# Minibinder mutations against a bacterial S24/S26 peptidase domain

The target is a bacterial protein containing a peptidase S24/S26A/S26B/S26C domain. Its site consists of several strands and the loops around them, and the 90-residue minibinder pairs a strand of its own with one of them.

Target sequence: MNKYLNSRVLLPIYLCKVEAGFPSPAENYVEQELDLKEHLIRNSDSTFLVRATGKSMVNVGISPGDILIVDKSLEAKNNSIIIVSIDGELTVKRLIKDNENKKSYLKSENLDYPNIDLKIESDTMIWGVVTYSIHKTT

Starting binder: GDDDDEDSDVDMIFTADQLLRLGEEAAKVPGVKPKSDEEAQDMLVELLKAAEESEQGTVEMSEARFMALMEVLVKAGVDVSFLAPEPFLQ

Here is the predicted structure of the unmutated complex.
């Protein structure tokens, strides 16, 4: 059945923090182990993968070639990055819910791409919420 | 020209488990085989073979190929809702 989703690959996470540009002198030892599949995929029955091929979201770190982890069980909220079908075409956008004007639109995170209004009559379907972007740096 | 840019925004990635589940959903159609039985079977066999040849057990396809697969499966009465919230071929 789905036995492949139950296998575990435990990988160490080190305590050295490199985010600030100067590593802590405290520790270079394993604090814990991580099953990367379990960490990234909370509900495999509702999770699917897409590969980003366009540039519409580059300003938020989604580049062509990235793998996006998408969960269709999550409710899309304001500022969610979503996979959405617009008139039969799949795309990745940021959902903006403007509570003051009770209107929603889809924002590209790239100035070269226009925003898309969510009109009631448009053929728009949200497929799921993007939870992670995986970027290969090689 | 907007078709090349929009056709390239995302590609679908399927695992062998998802493809096997499509076969299971097809088996749930009682007493009915897909009308395009040869086409649906050929597409699923090709996808499973591609996934087995892949190092990660996955196959990637364009949106256009995904829509064609879904159309064939929906015409055959297969439940594909686990891959998308609702079919949009209506």

All structures and binding effects here are model predictions, and experiments might show otherwise. Each mutant is built on and compared with the parent, the best design up to that point. Residues belong to the binder unless marked as the target's.

## Arginine in place of Ala64 and Glu71

Once both arginines are introduced, the binder is predicted to become far tighter. Neither original residue, both in helix 4, holds a target contact. Arg71 now hydrogen-bonds to the backbone of target Gly88, while Arg64 finds no lasting partner. The added positive charge may suit nearby target Glu89, though neither mutation is tested alone. Both are carried forward.

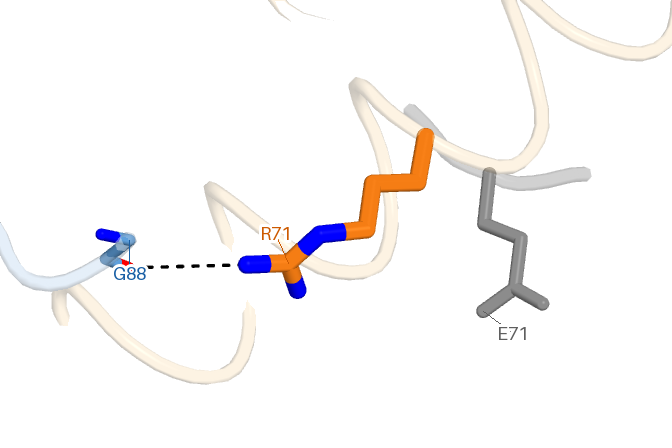
Arginine (orange) in place of Glu71 (gray), with target Gly88 (blue). Throughout, dashed lines are the polar contacts of just the one model drawn; only those that persist from model to model count as bonds in the text.

## Glutamine in place of Met70

With glutamine at this helix 4 position, predicted affinity worsens. Neither side chain engages the target steadily, so direct contacts offer no explanation. Met12 shifts from target Phe48 and Val50 to target Leu90 and Trp127, suggesting an indirect effect on packing.

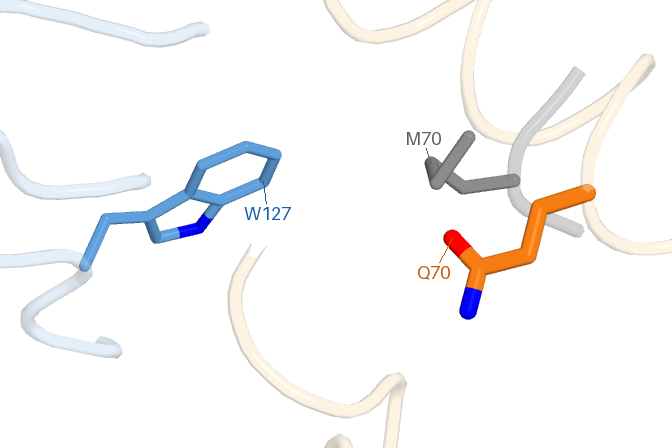
Glutamine in place of Met70, with target Trp127.

## Leucine in place of Glu86, isoleucine in place of Phe88

Incorporating these loop mutations is expected to reduce affinity. Phe88 lies against target Met125 and Trp127, whereas isoleucine reaches only the methionine. Leu86 merely grazes that pair, where glutamate had no stable contact. Lost aromatic coverage may contribute.

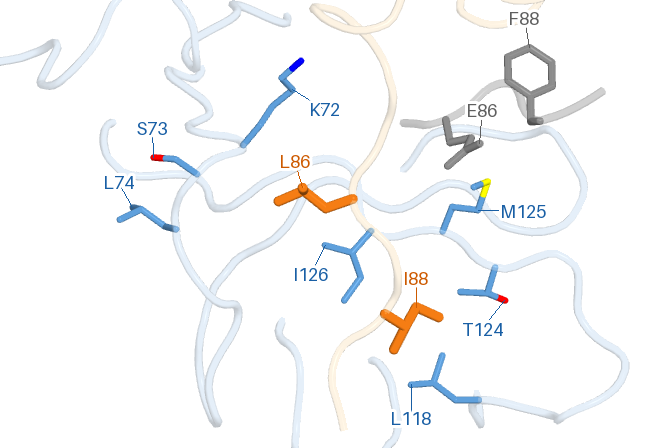
Isoleucine in place of Phe88 and leucine in place of Glu86, with the old binder overlaid on the new pose and target residues including Lys72 and Met125.

## Phenylalanine in place of Val10, tyrosine in place of Pro85

This double mutant, set against the parent, is a far weaker binder in the model. Val10 in strand 1 nestles among target Val50, Leu90 and Val92, and the loop residue Pro85 rests on target Trp127. Larger rings may crowd either spot, but the mutant cannot be placed reliably enough to tell.

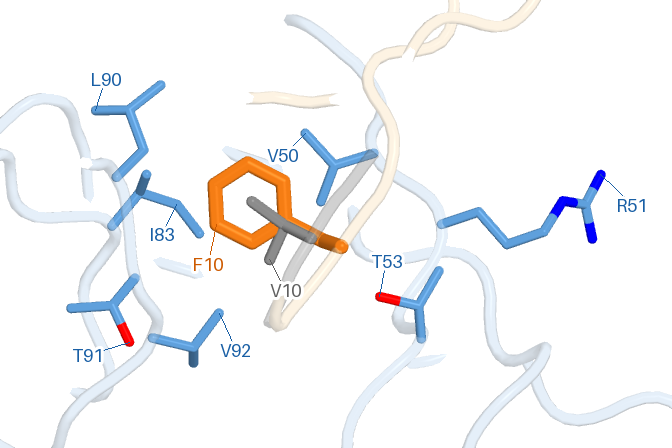
Phenylalanine in place of Val10, with target residues including Val50, Leu90 and Val92.

## Tyrosine in place of Glu60

Once tyrosine enters strand 2, modelled binding becomes weaker. Glu60 both leans on target Arg51 and forms a salt bridge with it. Neutral tyrosine keeps only the packing, and a new bridge from Asp11 to that arginine apparently fails to compensate.

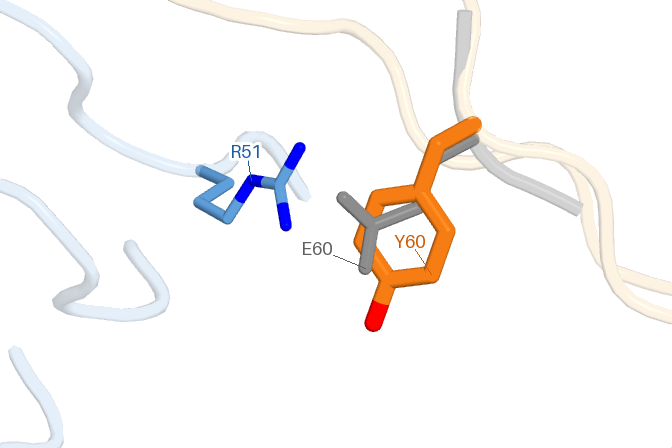
Tyrosine in place of Glu60, with target Arg51.

## Isoleucine in place of Phe66

With isoleucine here in helix 4, computed affinity falls. The phenyl ring spans target Leu90 and Trp127, while isoleucine only brushes the tryptophan. It is probably too short to cover this hydrophobic surface.

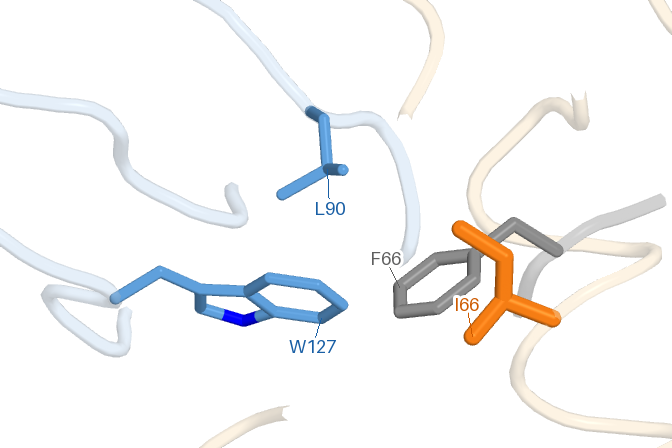
Isoleucine in place of Phe66, with target Leu90 and Trp127.

## Glutamine in place of Asp9, tyrosine in place of Leu83

Making both loop mutations is predicted to lower affinity. Gln9 gains hydrogen bonds to the backbone of target Lys55 and Ser56 but gives up aspartate's bonds to target Gly54 and Thr91. Tyr83 settles against target Phe48, which leucine only skims. The new contacts seem not to repay the losses.

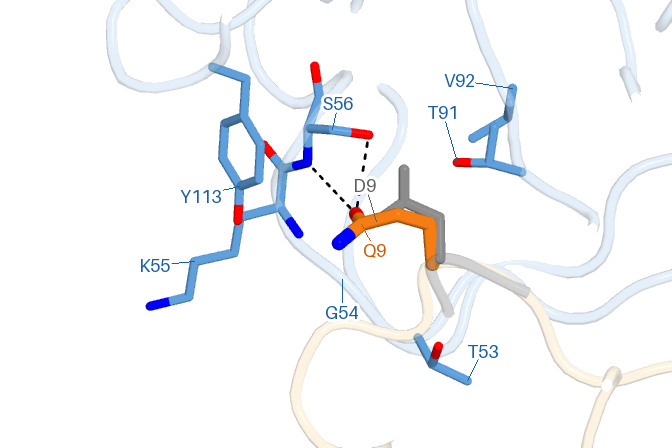
Glutamine in place of Asp9, with target residues including Gly54, Lys55, Ser56 and Thr91.

## Leucine in place of Met70, tryptophan in place of Phe88

Compared with the parent, this mutant is predicted to bind about equally well. Leu70 gains contact with target Trp127, while Trp88 loses that contact and keeps target Met125. The effects may cancel or may each be small. Neither mutation is kept.

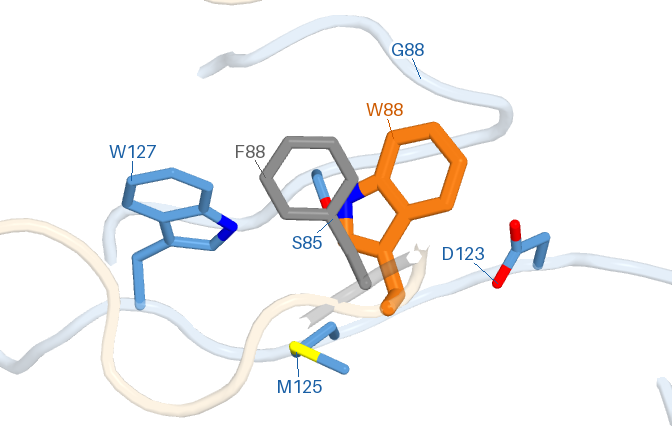
Tryptophan in place of Phe88, with target residues including Met125 and Trp127.

## Histidine in place of Glu63

Once histidine is introduced in helix 4, the binder becomes tighter in the model. Glu63 holds a negative charge close to target Glu89. Histidine hydrogen-bonds to that glutamate and still lies against target Leu90, so relief of repulsion is a likely cause. This mutant becomes the parent.

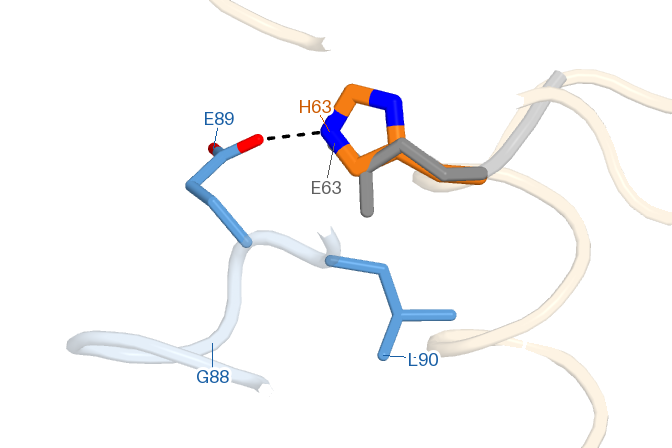
Histidine in place of Glu63, with target Gly88, Glu89 and Leu90.

## Threonine in place of Asp9, aspartate in place of Glu60

With this pair, predicted affinity worsens sharply. Thr9 hydrogen-bonds to target Thr53 but lacks the bonds Asp9 makes to target Ser56 and Thr91. Asp60 retains the salt bridge to target Arg51, although its shorter reach could pull on the binder. Either mutation could be responsible.

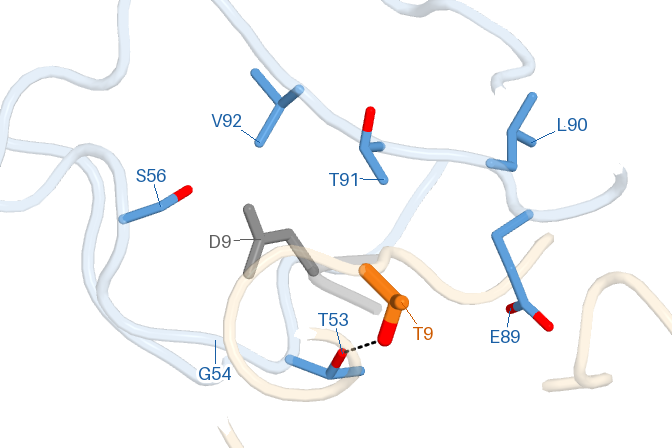
Threonine in place of Asp9, with target residues including Thr53, Ser56 and Thr91.

## Tyrosine in place of Ile13, aspartate in place of Glu60

Incorporating these strand mutations is expected to reduce affinity greatly. In the parent, Ile13 pairs its backbone with target Leu49 and fits among target Leu49, Val50, Arg51 and Ile67, while Glu60 bridges to the same arginine. Tyrosine may be too bulky, but the mutant has no dependable modelled pose, and Asp60 may share the blame.

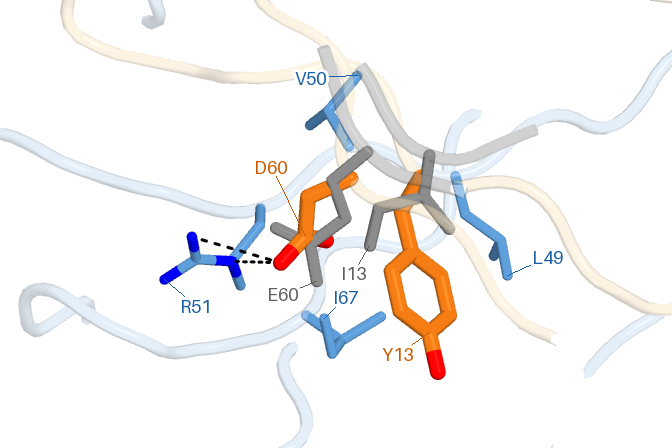
Tyrosine in place of Ile13 and aspartate in place of Glu60, with target Leu49, Val50, Arg51 and Ile67.

## Lysine in place of Pro85

The lysine mutant is computed to be a far weaker binder than the parent. Proline sits on target Ile126 and Trp127, whereas lysine turns toward target Ser44, Asp45 and Lys72. The binder shifts, and Ile13 loses its backbone bond to target Leu49. A flexible, charged residue appears ill suited to proline's hydrophobic seat.

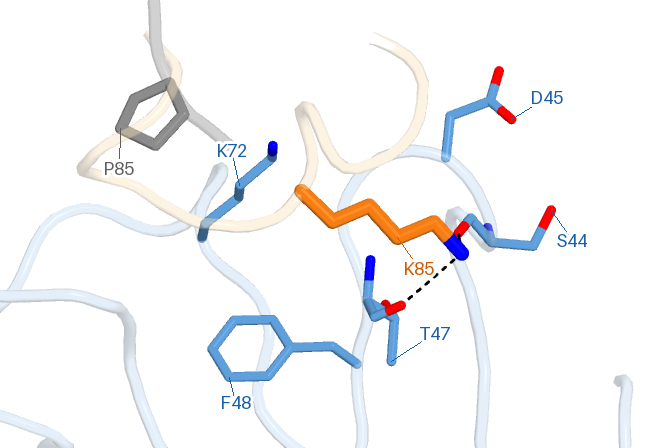
Lysine in place of Pro85, with the old binder overlaid on the new pose and target residues including Ser44, Asp45 and Lys72.

## Glutamate in place of Ser8, serine in place of His63

Once both are introduced, predicted binding becomes tighter. Ser63 gives up histidine's bond to target Glu89 for one to the backbone of target Leu90. Loop position 8 releases that same backbone and bonds through its own main chain to target Thr53, though its new charge lies near target Glu89. The contributions cannot be separated, and both mutations are carried forward.

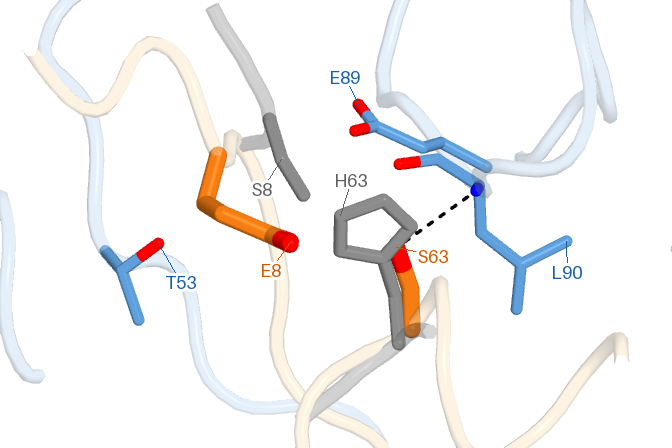
Glutamate in place of Ser8 and serine in place of His63, with target Thr53, Glu89 and Leu90.

## Alanine in place of Leu83, glycine in place of Ala84

With these smaller loop residues, computed affinity drops steeply. Ala84 rests on target Trp127, which glycine hardly reaches, while position 83 makes only glancing contacts either way. Lost packing and a looser loop are plausible causes.

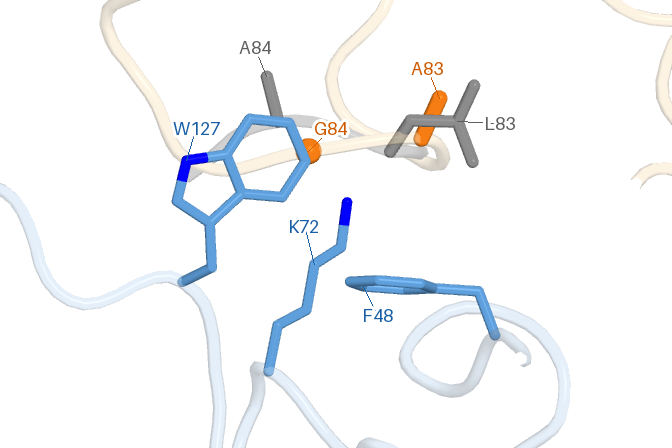
Glycine in place of Ala84 and alanine in place of Leu83, with target Phe48, Lys72 and Trp127.

## Tyrosine in place of Ser63

Incorporating tyrosine is predicted to cut affinity severely. The ring spreads over target Ser85, Gly88, Glu89, Leu90 and Trp127, but serine's hydrogen bond disappears. Arg64 also loses contact with target Glu89, and Phe66 with target Leu90, suggesting that the ring displaces useful neighbors.

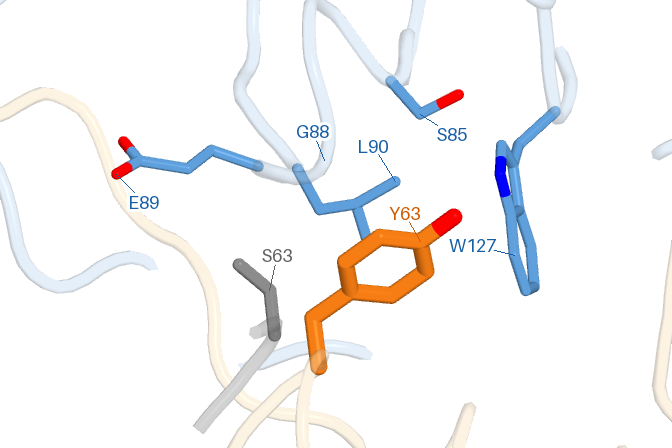
Tyrosine in place of Ser63, with target Ser85, Gly88, Glu89, Leu90 and Trp127.

## Serine in place of Asp11, arginine in place of Pro87

Set against the parent, this mutant is a stronger predicted binder. In the loop, Arg87 keeps proline's contact with target Met125 and adds hydrogen bonds to the backbone of target Ser122 and Thr124. Ser11 preserves strand pairing with target Arg51 but no longer leans on target Thr53. The new bonds may help, though neither mutation is isolated. Both join the parent.

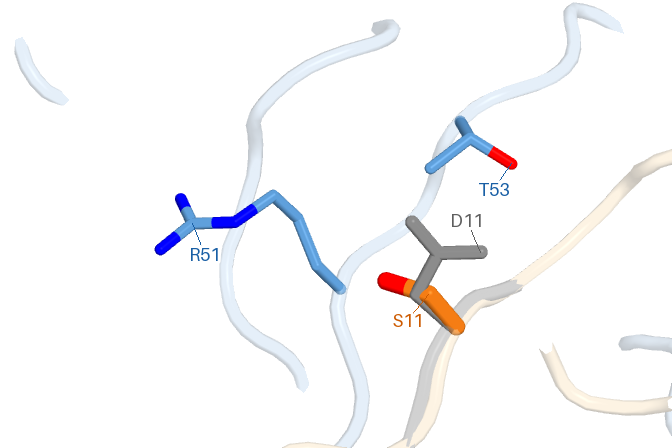
Serine in place of Asp11, with target Arg51 and Thr53.

## Valine in place of Pro85

Once valine is introduced, modelled binding becomes far weaker. It keeps target Trp127 but exchanges target Ile126 for target Phe48, and the Ser81 backbone loses its bond to target Lys72. Taken with the lysine result, this suggests that proline shapes the loop in a way hydrophobicity cannot replace.

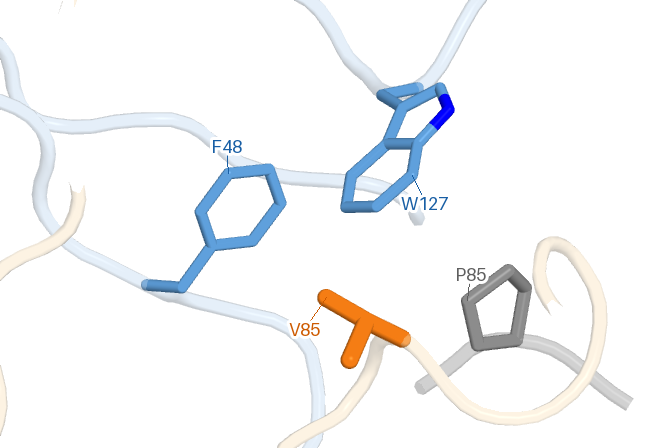
Valine in place of Pro85, with the old binder overlaid on the new pose and target Phe48 and Trp127.

## Lysine in place of Glu60, aspartate in place of Ser63

With these two charge changes, expected affinity worsens greatly. Lys60 replaces the salt bridge to target Arg51 with a meeting of positive charges. Asp63 keeps serine's contacts with target Leu90 but returns an acid to the vicinity of target Glu89. Repulsion at either site could contribute.

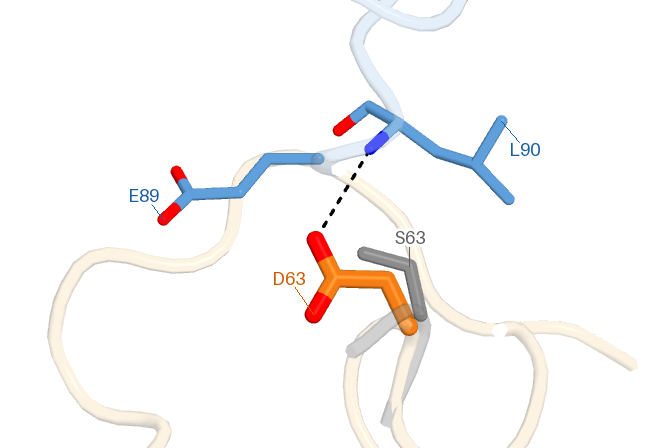
Aspartate in place of Ser63, with target Glu89 and Leu90.

## The resulting design and what the target wants

The best design carries Glu8, Ser11, Ser63, Arg64, Arg71 and Arg87, and is predicted to bind far more tightly than the starting binder.

Final binder: GDDDDEDEDVSMIFTADQLLRLGEEAAKVPGVKPKSDEEAQDMLVELLKAAEESEQGTVEMSSRRFMALMRVLVKAGVDVSFLAPERFLQ

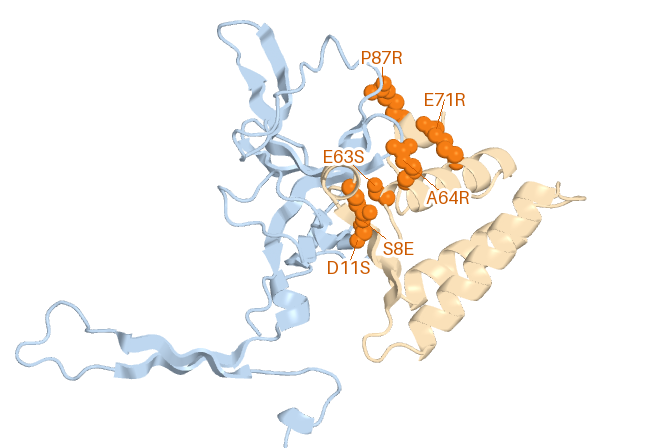
The final complex, with the target pale blue, the binder pale orange and side chains that differ from the start as orange spheres.

The predictions favor a binder strand paired with target Leu49 and Arg51, with aliphatic side chains at Val10 and Ile13. Beside it, they favor Asp9 hydrogen-bonded to target Ser56 and Thr91, and Glu60 opposite target Arg51.

In helix 4, the preferred combination is small, neutral Ser63, aromatic Phe66 over target Leu90 and Trp127, and a hydrophobic residue at 70. In the final model, Met67 covers the same patch and Arg64 forms a salt bridge with target Glu89, while Arg71 no longer holds a steady contact. The C-terminal loop does best with Leu83 retained, Ala84, rigid Pro85 and Phe88 gathered on target Trp127, and Arg87 donating hydrogen bonds to the target backbone.

The predictions argue most directly against replacing Pro85, shrinking Phe66, removing the charge at 60, or putting tyrosine at 63 or glutamine at 70. They also disfavor an acid at 63. Paired mutations add more tentative warnings against aromatic rings at 10 and 13 and against trimming positions 83 and 84.